# Tuning an antibody against a FeoA-like protein

The starting design was an antibody Fv set against a ferrous iron transporter FeoA-like domain-containing protein from Sutterella.

Target: MMNNTPAKTLRRLTDLETGSCASVARIKLDAAEEARLSELGLRPGAEIRRLHGEAGQSILIGVGDGRIGVNFDTAKRIYVF

Starting design: VH: QVQLVQSGAEVKKPGSSVKVSCKASGGSVYNAEISWVRQAPGQGLEWMGWILPRLGLKNYAQKFQGRVIITADESSNTAYMELNSLKSEDTAVYYCAKSSTISSGGFIYLSSFILDIWGQGTMVTVSS VL: DIVLTQTPLSLPVSLGDQASISCRSSQSVTGSNGVTLVHWYLQKPGQSPKLLIYKVSNRASGVPDRFSGSGSGTDFTLKISRVEAEDLGVYFCSQSDGWTGLTFGAGTKLELK

Predicted structure:
């Protein structure tokens, strides 16, 4: 089915602007960390909003009814649409 | 289990500054989300700001922007709130409070500003 | 900014009465995923506030089942089925703006007639 909706751009969580929403595409962390994030609602397909954080700093995101703070190095390993 | 113990009462002159401490026991300030809330005599609660030390994140209510500085010191397990340019209207009890967290490696899960542990409060009186 | 209006500001009761406290927001306080972040605190005389109810209707640990919370949209209610002496004090509702901070209602003082 064809439509005029632009293709989603894959980017790192660190590239998402404050106030913007995104969908989680991939999480490139070790299996234990990824499993724990998934239990907290951060998993591929999850809808998130970047709530706080300046460039090069830790990021605060909204997921479901909670908030997840992610340090910069970890945020670089999370990909979003 | 987690307890927050605050510094003692202070009497200040207008134009001066106050720094209130909030020491945690049974838990870590570094891994906590700490809010500061004040209550003027006979009045309600007013949120001032918060800090998440592990991630270096903080935010202040607009009313206090430019006058409040919230910090934390991991080595002493203590959070601080400093309020500058004091006025008589700043006379209040100042509370620190924490929200539940789950910490793992490079991330911290934060509850939705559910302030479940409160310090005992610190009375700050501003009078000439 | 979202304003929380509590009514009544003072609620005189006799022990054993039912009590009902209202908290109304100036606009819907539902988060992006339909979650409502309204909490209730009790401040007893001379004490710090203590969490009573979170996310509209969930009792905090150790809170007796005579306390219940309900509501949706802009209207929220805290009920006490049978008031006891230890329930006296000031009740505050709060809401989160969804991501950066929170606001409180002005409080409702539950006191003996």
């Amino acid at each position: 089915m064809m439509n005029n909706t632009p293709a989603k751009t894959l980017r790192r969580l660190t590239d998402l602007e404050t106030g913007s929403c995104a969908s989680v595409a991939r999480i490139k962390l070790d299996a234990a960390e990824e499993a724990r994030l998934s239990e907290l609602g951060l998993r591929p397909g999850a809808e998130i909003r970047r709530l706080h954080g300046e460039a090069g700093q830790s990021i605060l995101i909204g997921v479901g009814d909670g908030r997840i703070g992610v340090n910069f190095d970890t945020a670089k390993r999370i990909y979003v649409f | 289990q987690v307890q927050l113990v605050q510094s003692g009462a202070e009497v200040k002159k207008p134009g001066s500054s106050v720094k209130v401490s909030c020491k945690a026991s049974g838990g870590s300030v570094y891994n906590a989300e700490i809010s500061w809330v004040r209550q003027a005599p006979g009045q309600g609660l007013e949120w001032m700001g918060w800090i998440l030390p592990r991630l270096g994140l903080k935010n202040y209510a607009q009313k206090f922007q430019g006058r409040v500085i919230i910090t934390a010191d991991e080595s002493s397990n203590t959070a601080y709130m400093e309020l500058n340019s004091l006025k008589s209207e700043d006379t209040a009890v100042y509370y620190c409070a924490k929200s539940s967290t789950i910490s793992s490696g490079g991330f911290i899960y934060l509850s939705s500003f559910i302030l479940d542990i409160w310090g005992q409060g610190t009375m700050v009186t501003v009078s000439s | 900014d979202i304003v929380l209006t509590q009514t009544p500001l003072s609620l005189p009761v006799s022990l054993g009465d039912q009590a009902s406290i209202s908290c109304r927001s100036s606009q819907s306080v539902t988060g992006s995923n339909g979650v409502t972040l309204v909490h209730w605190y009790l401040q007893k005389p001379g004490q710090s506030p203590k969490l009573l109810i979170y996310k509209v209707s969930n009792r905090a640990s150790g809170v007796p089942d005579r306390f219940s919370g309900s509501g949706s949209g802009t209207d929220f209610t805290l009920k006490i089925s049978r008031v006891e002496a230890e329930d006296l004090g000031v009740y505050f509702c709060s809401q989160s703006d969804g991501w950066t901070g929170l606001t409180f209602g002005a409080g409702t003082k539950l006191e003996l007639k």

Every structure and outcome here was predicted by a structural model, and none was verified by experiment. Antibody residues carry H: or L: for the heavy or light chain, target residues have no prefix, and numbering is sequential along each chain.

CDR-H3 lay along a target strand, with the backbones of H:Ile108 and H:Leu110 hydrogen-bonded to those of Gly69 and Arg67. H:Phe107 and H:Tyr109 leaned against the helix bearing Leu40, while CDR-H2 covered Ser58 and Leu60. Salt bridges joined H:Glu33 to Arg67 and L:Lys55 to Asp65. Each mutant was built from and compared with the best design so far, called the reference.

## Around Arg67 and Leu51

H:Phe113Glu put an acid in place of a ring that rested against Arg67. By the model, this mutant was less likely to bind. The glutamate kept the contact and added a salt bridge, but Arg67 already had an acidic partner, so another may not have repaid the cost of shedding water.

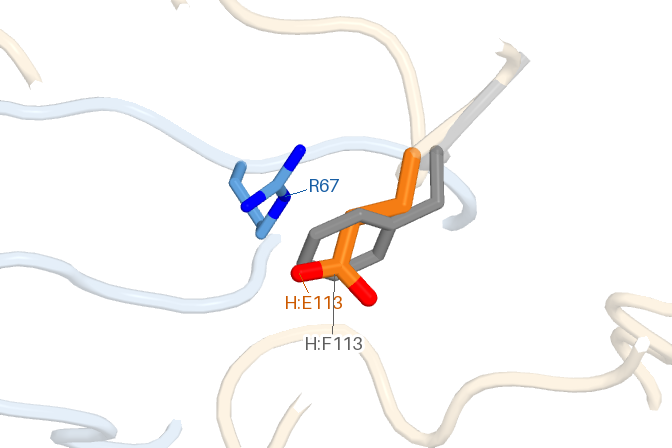
H:Phe113Glu beside Arg67, with the old side chain gray, the new one orange and the target blue. Dashes in these pictures mark polar contacts in a single prediction; the text follows the consensus of the predictions, so the two can differ.

L:Trp99Ser shrank a CDR-L3 residue that touched Leu51. The model made this mutant more likely to bind, and it became the reference. Serine still reached Leu51, and L:Lys55 settled against Asp65. The bulky indole was apparently unnecessary and may have crowded this edge.

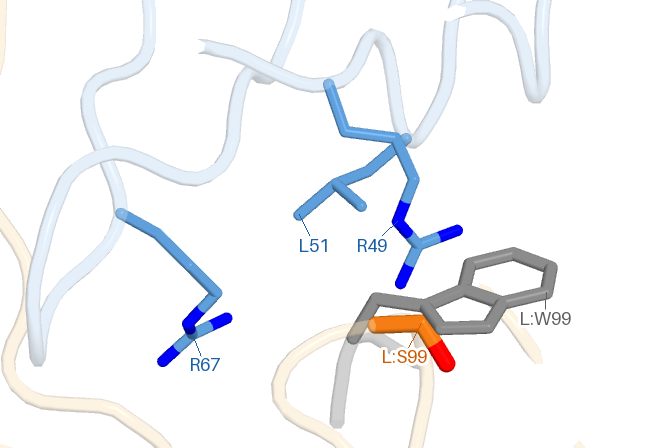
L:Trp99Ser with Arg49, Leu51 and Arg67.

H:Leu57Arg changed a residue that lay against His52, and its companion H:Leu110Pro changed one that touched Arg67 and bonded to its backbone. Predicted binding became far less likely, and no reliable pose emerged. Proline lacks the backbone NH used in strand pairing, a plausible cause, though the arginine may have contributed.

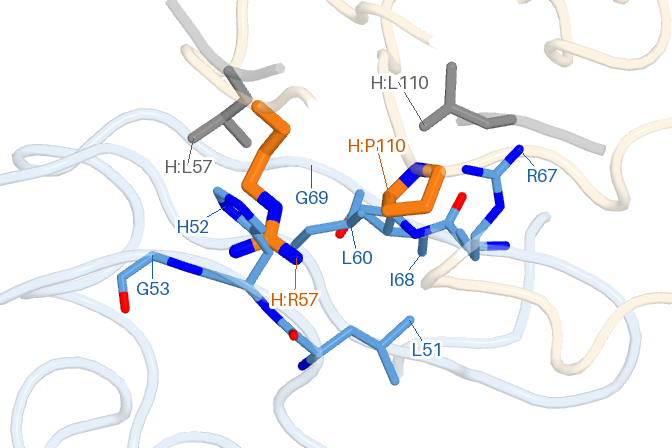
H:Leu110Pro and H:Leu57Arg laid onto the earlier pose, near His52, Leu60 and Arg67.

## CDR-H3 at the helix, and the flanking loops

H:Gly105Ser altered a residue that grazed Glu33, while H:Ser112Gly altered one hydrogen-bonded to the Asp65 backbone. The mutant was about as likely to bind, by the model, and was not kept. H:Ser105 and H:Ser104 bonded to Glu33, but H:Gly112 and H:Tyr109 no longer bonded to Asp65. Gains at one end of the loop probably offset losses at the other.

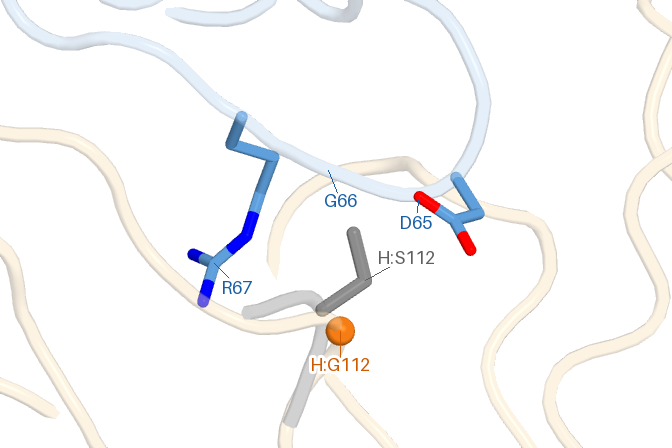
H:Ser112Gly with Asp65, Gly66 and Arg67.

The next mutant combined H:Leu57Arg, H:Ser104Asp and L:Gly98Ala. The leucine had touched His52, the serine had bonded to Arg36, and the glycine had skimmed Leu51 and Arg67. The model judged binding less likely. Each new residue found partners: H:Arg57 bonded to the His52 backbone, H:Asp104 formed a salt bridge with Arg36, and L:Ala98 pressed against Leu51 and Arg67. However, H:Lys58 lost its backbone bond to His52 and H:Leu55 left Asn71, suggesting that disturbing CDR-H2 outweighed the gains.

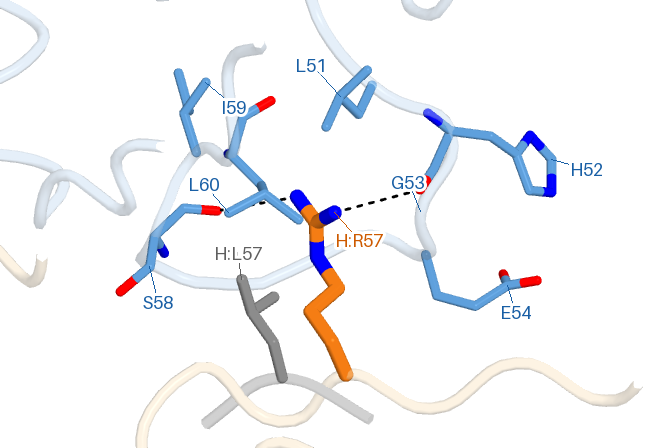
H:Leu57Arg among His52, Gly53, Ser58 and Leu60.

H:Gly106Asn, H:Leu110Ile and L:Gly34Val came together. H:Gly106 had paired with the Asn71 backbone and H:Leu110 with that of Arg67, while L:Gly34 had no lasting contact. This mutant was more likely to bind, by the model, and became the reference. H:Asn106 lay against Glu33, H:Ile110 preserved the strand pairing, and L:Val34 brushed Gly64. H:Ser104 bonded to Glu33 and the light chain gained packing at Asp65 and Leu51, although H:Ser111 and H:Ser112 lost hydrogen bonds. Isoleucine's preference for strands and asparagine's reach toward the helix may both have helped, but neither was tested alone.

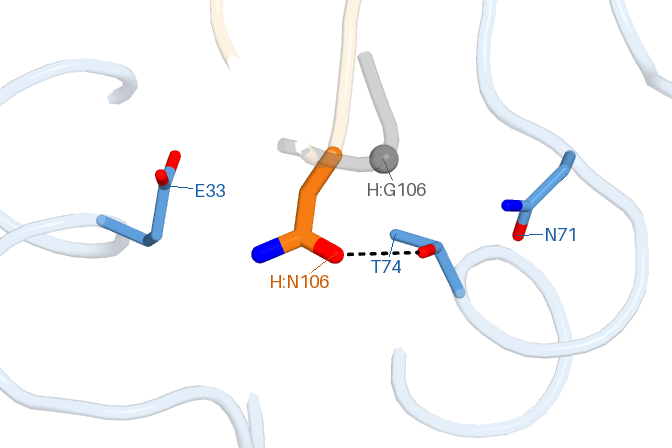
H:Gly106Asn with Glu33, Asn71 and Thr74.

L:Asn33Val replaced a CDR-L1 residue in faint contact with Gly64. The predicted chance of binding hardly moved, so the reference stayed. Valine met Cys21, Glu47, Ile48 and Arg49, while H:Tyr109 lost its hydrogen bond to Asp65. The wider footprint brought no evident benefit.

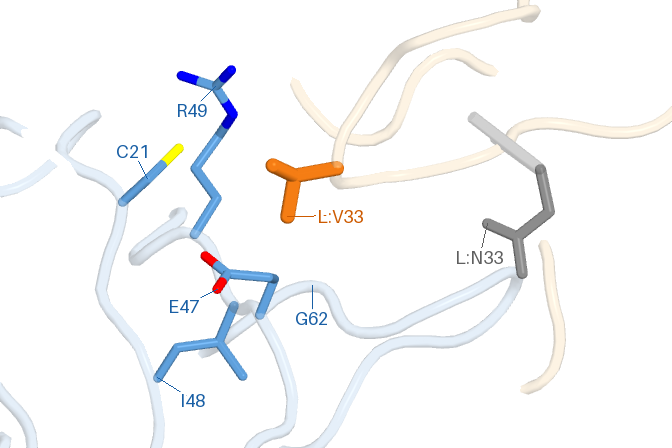
L:Asn33Val near Cys21, Glu47, Ile48 and Arg49, with the old binder laid onto the new pose.

## The strands bearing Leu60 and Arg67

H:Ile110Pro changed only the residue that touched Arg67 and paired with its backbone. Binding was less likely in the model. Proline kept the packing but lost the backbone bond, as its missing NH would suggest. H:Asn106 also shifted from Glu33 to Asn71, and H:Phe107 left Arg36, so the disruption seemed to spread along the loop.

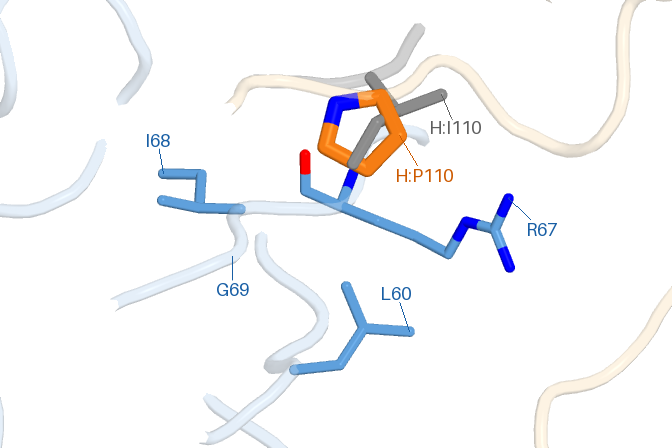
H:Ile110Pro with Leu60, Arg67, Ile68 and Gly69.

H:Phe113Leu traded the ring against Arg67 for a branched aliphatic side chain. The model rated the mutant less likely to bind. Leucine still touched Arg67 and H:Ser111 gained a backbone bond to it, but the bond from H:Tyr109 to Asp65 disappeared. Leucine may have fitted the flat guanidinium group less well than a ring did.

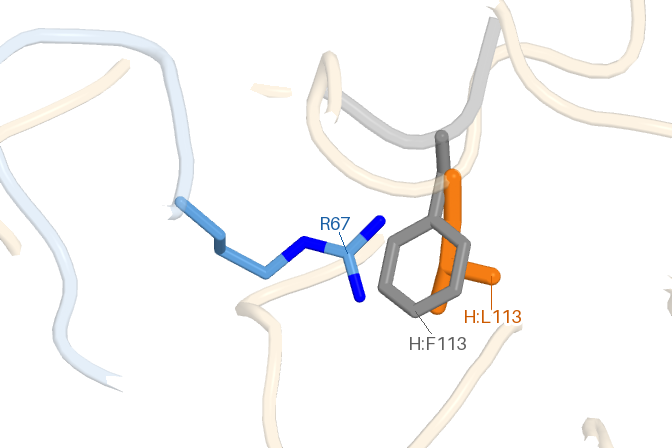
H:Phe113Leu beside Arg67.

H:Phe113Gly removed that same side chain from Arg67 altogether. This left binding about as likely, by the model, and the reference stood. Glycine made no lasting contact and H:Tyr109 again lost its bond, but H:Ser112 now bonded to Arg67 and lay against it, and H:Leu52 met Leu60. Perhaps an empty space let neighbours compensate in a way that leucine and glutamate did not.

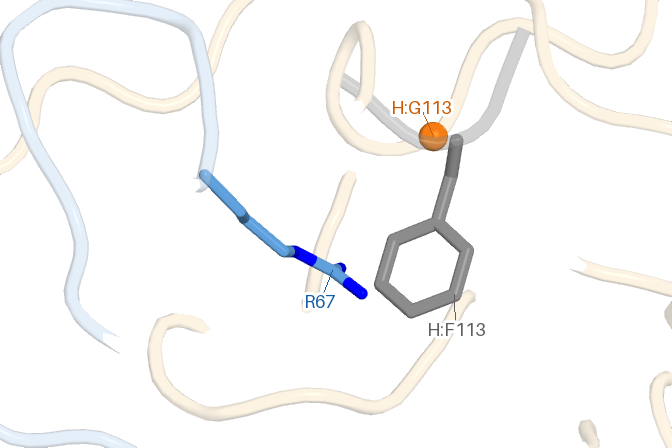
H:Phe113Gly beside Arg67.

H:Asn106His and H:Ile110Trp enlarged the residues resting on Glu33 and Arg67, respectively. Together they made predicted binding less likely. Histidine added a bond to Thr74, and tryptophan reached Leu60 while keeping the strand pairing. Yet the salt bridge from H:Glu33 to Arg67 was lost, possibly because the indole crowded that area.

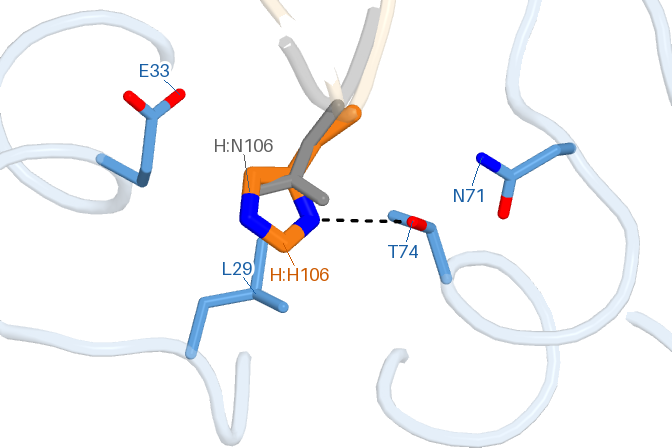
H:Asn106His with Leu29, Glu33, Asn71 and Thr74.

H:Leu52Asp placed a charge where leucine had only grazed Leu60. By the model, the mutant was far less likely to bind, and it had no dependable pose from which to read contacts. A carboxylate may have been poorly tolerated beside hydrophobic Leu60, or the leucine may have supported the shape of CDR-H2.

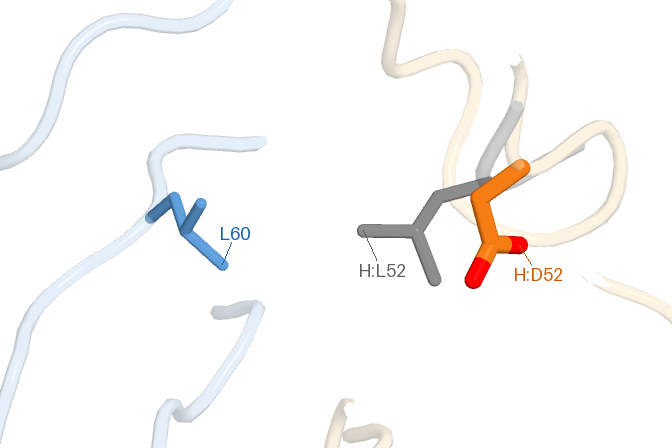
H:Leu52Asp near Leu60.

H:Ser111Phe, at a residue lightly touching Asp65 and Gly66, was paired with H:Phe113Leu, at the ring on Arg67. The pair came out less likely to bind in the model. H:Phe111 found no stable partner, H:Leu113 stayed on Arg67, and the contacts from H:Asn106 to Glu33 and H:Tyr109 to Asp65 were lost. The outcome resembled that of H:Phe113Leu alone, so the added ring apparently offered no rescue.

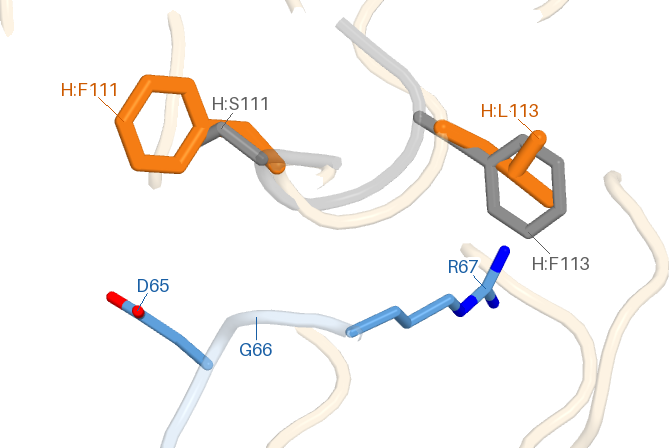
H:Ser111Phe and H:Phe113Leu with Asp65, Gly66 and Arg67.

## Loops facing Glu33, His52 and Ser58

H:Gly105Pro replaced a glycine that skimmed Glu33, and L:Gly31Asp replaced one with no persistent contact. The model found this mutant more likely to bind, and it became the reference. Proline still only skimmed Glu33, and aspartate found no steady partner. Elsewhere, H:Asn106 gained a hydrogen bond to Glu33, while H:Asn59 left His52. Proline may have stiffened the loop in a useful shape, but the contacts did not settle which swap mattered.

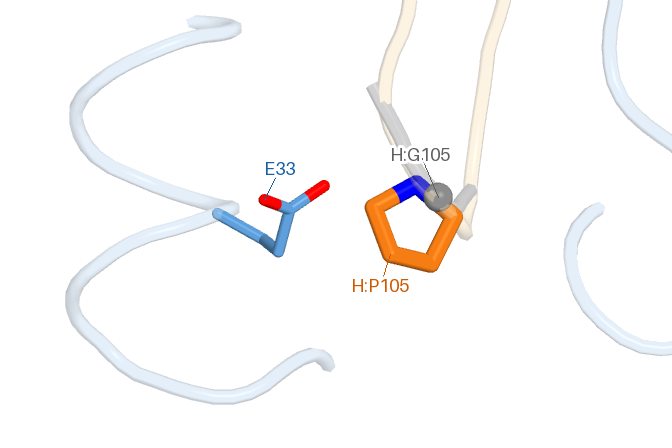
H:Gly105Pro beside Glu33.

H:Lys58His changed a residue whose backbone bonded to His52, alongside H:Ser111Arg at the fringe of Asp65. Predicted binding was about as likely as before, and neither swap was kept. Histidine retained the bond, arginine remained marginal, and H:Ser112 settled against Asp65. A bond made through the backbone probably depended little on the side chain.

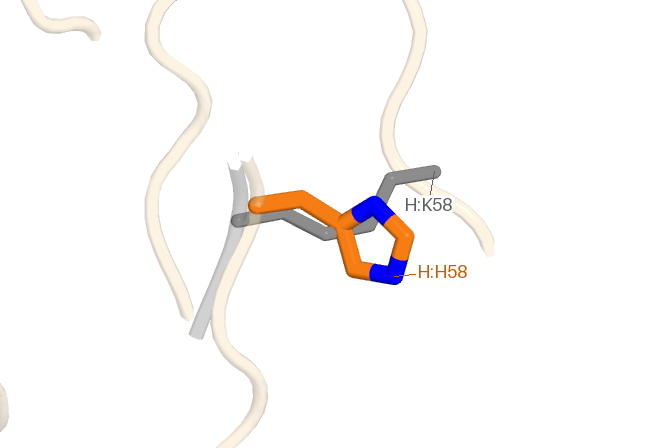
H:Lys58His, with no target residue near enough to be drawn.

H:Leu55Trp, H:Ile102Leu and L:Ser32Tyr were made together. H:Leu55 had bonded to Ser58 and covered Gly69, Val70 and Asn71; H:Ile102 had brushed Arg36 and Leu40, and L:Ser32 had brushed Arg49. The mutant was roughly as likely to bind, by the model, and the reference held. Tryptophan kept most contacts but left Gly69, leucine grazed Leu40, and tyrosine lay against Arg49. H:Ile108 gained packing at Gly69 while H:Asn106 lost a bond to Thr74, so small gains and losses may have cancelled.

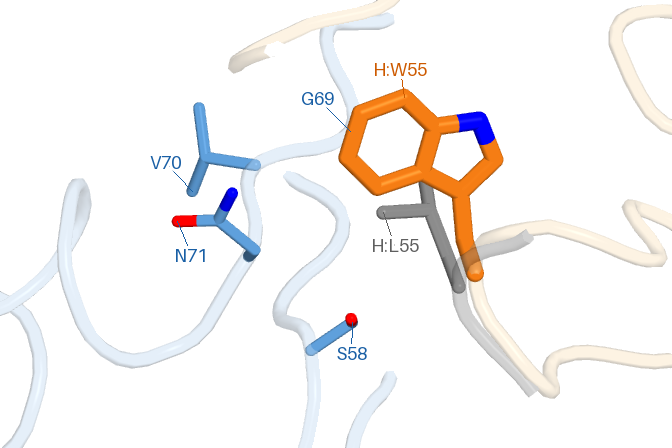
H:Leu55Trp with Ser58, Gly69, Val70 and Asn71.

## The whole interface

The best design carried L:Trp99Ser, H:Gly106Asn, H:Leu110Ile, L:Gly34Val, H:Gly105Pro and L:Gly31Asp. By the model, it was far more likely to bind than the starting design, and its interface was predicted with confidence.

Final design: VH: QVQLVQSGAEVKKPGSSVKVSCKASGGSVYNAEISWVRQAPGQGLEWMGWILPRLGLKNYAQKFQGRVIITADESSNTAYMELNSLKSEDTAVYYCAKSSTISSPNFIYISSFILDIWGQGTMVTVSS VL: DIVLTQTPLSLPVSLGDQASISCRSSQSVTDSNVVTLVHWYLQKPGQSPKLLIYKVSNRASGVPDRFSGSGSGTDFTLKISRVEAEDLGVYFCSQSDGSTGLTFGAGTKLELK

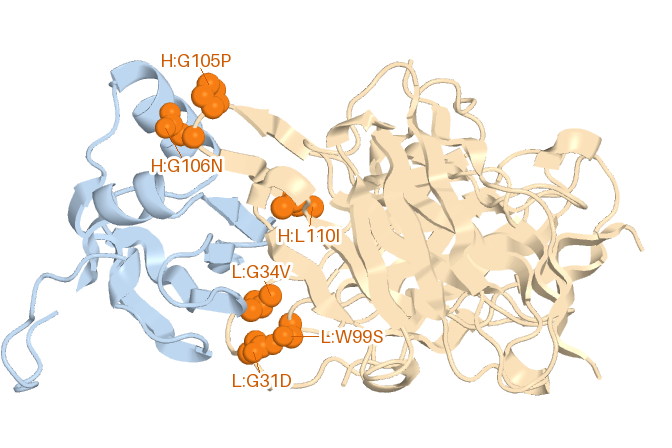
The final complex, with the target pale blue, the binder pale orange and side chains that differ from the start as orange spheres.

The predictions favored a CDR-H3 that paired with the target backbone at Gly69 and Arg67 through H:Ile108 and an aliphatic residue such as H:Ile110, with aromatic H:Phe107 and H:Tyr109 covering Leu40 and Ile68. Around this core, the best design kept acidic H:Glu33 opposite Arg67, basic L:Lys55 opposite Asp65, and hydrophobic H:Trp50, H:Leu52, H:Leu55 and H:Leu57 near Ser58 and Leu60. The model preferred small L:Ser99 to tryptophan beside Leu51. Rigid H:Pro105 and polar H:Asn106 appeared to suit the Glu33 region, although each arrived with other swaps.

The predictions argued against proline in place of H:Ile110, an acid in place of H:Leu52, and leucine or glutamate in place of H:Phe113, where glycine was tolerated. H:Leu57Arg and H:Ile110Trp were suspect, but were seen only in combinations. Extra contacts, even salt bridges, were a poor guide to predicted binding, especially when established bonds were lost in exchange.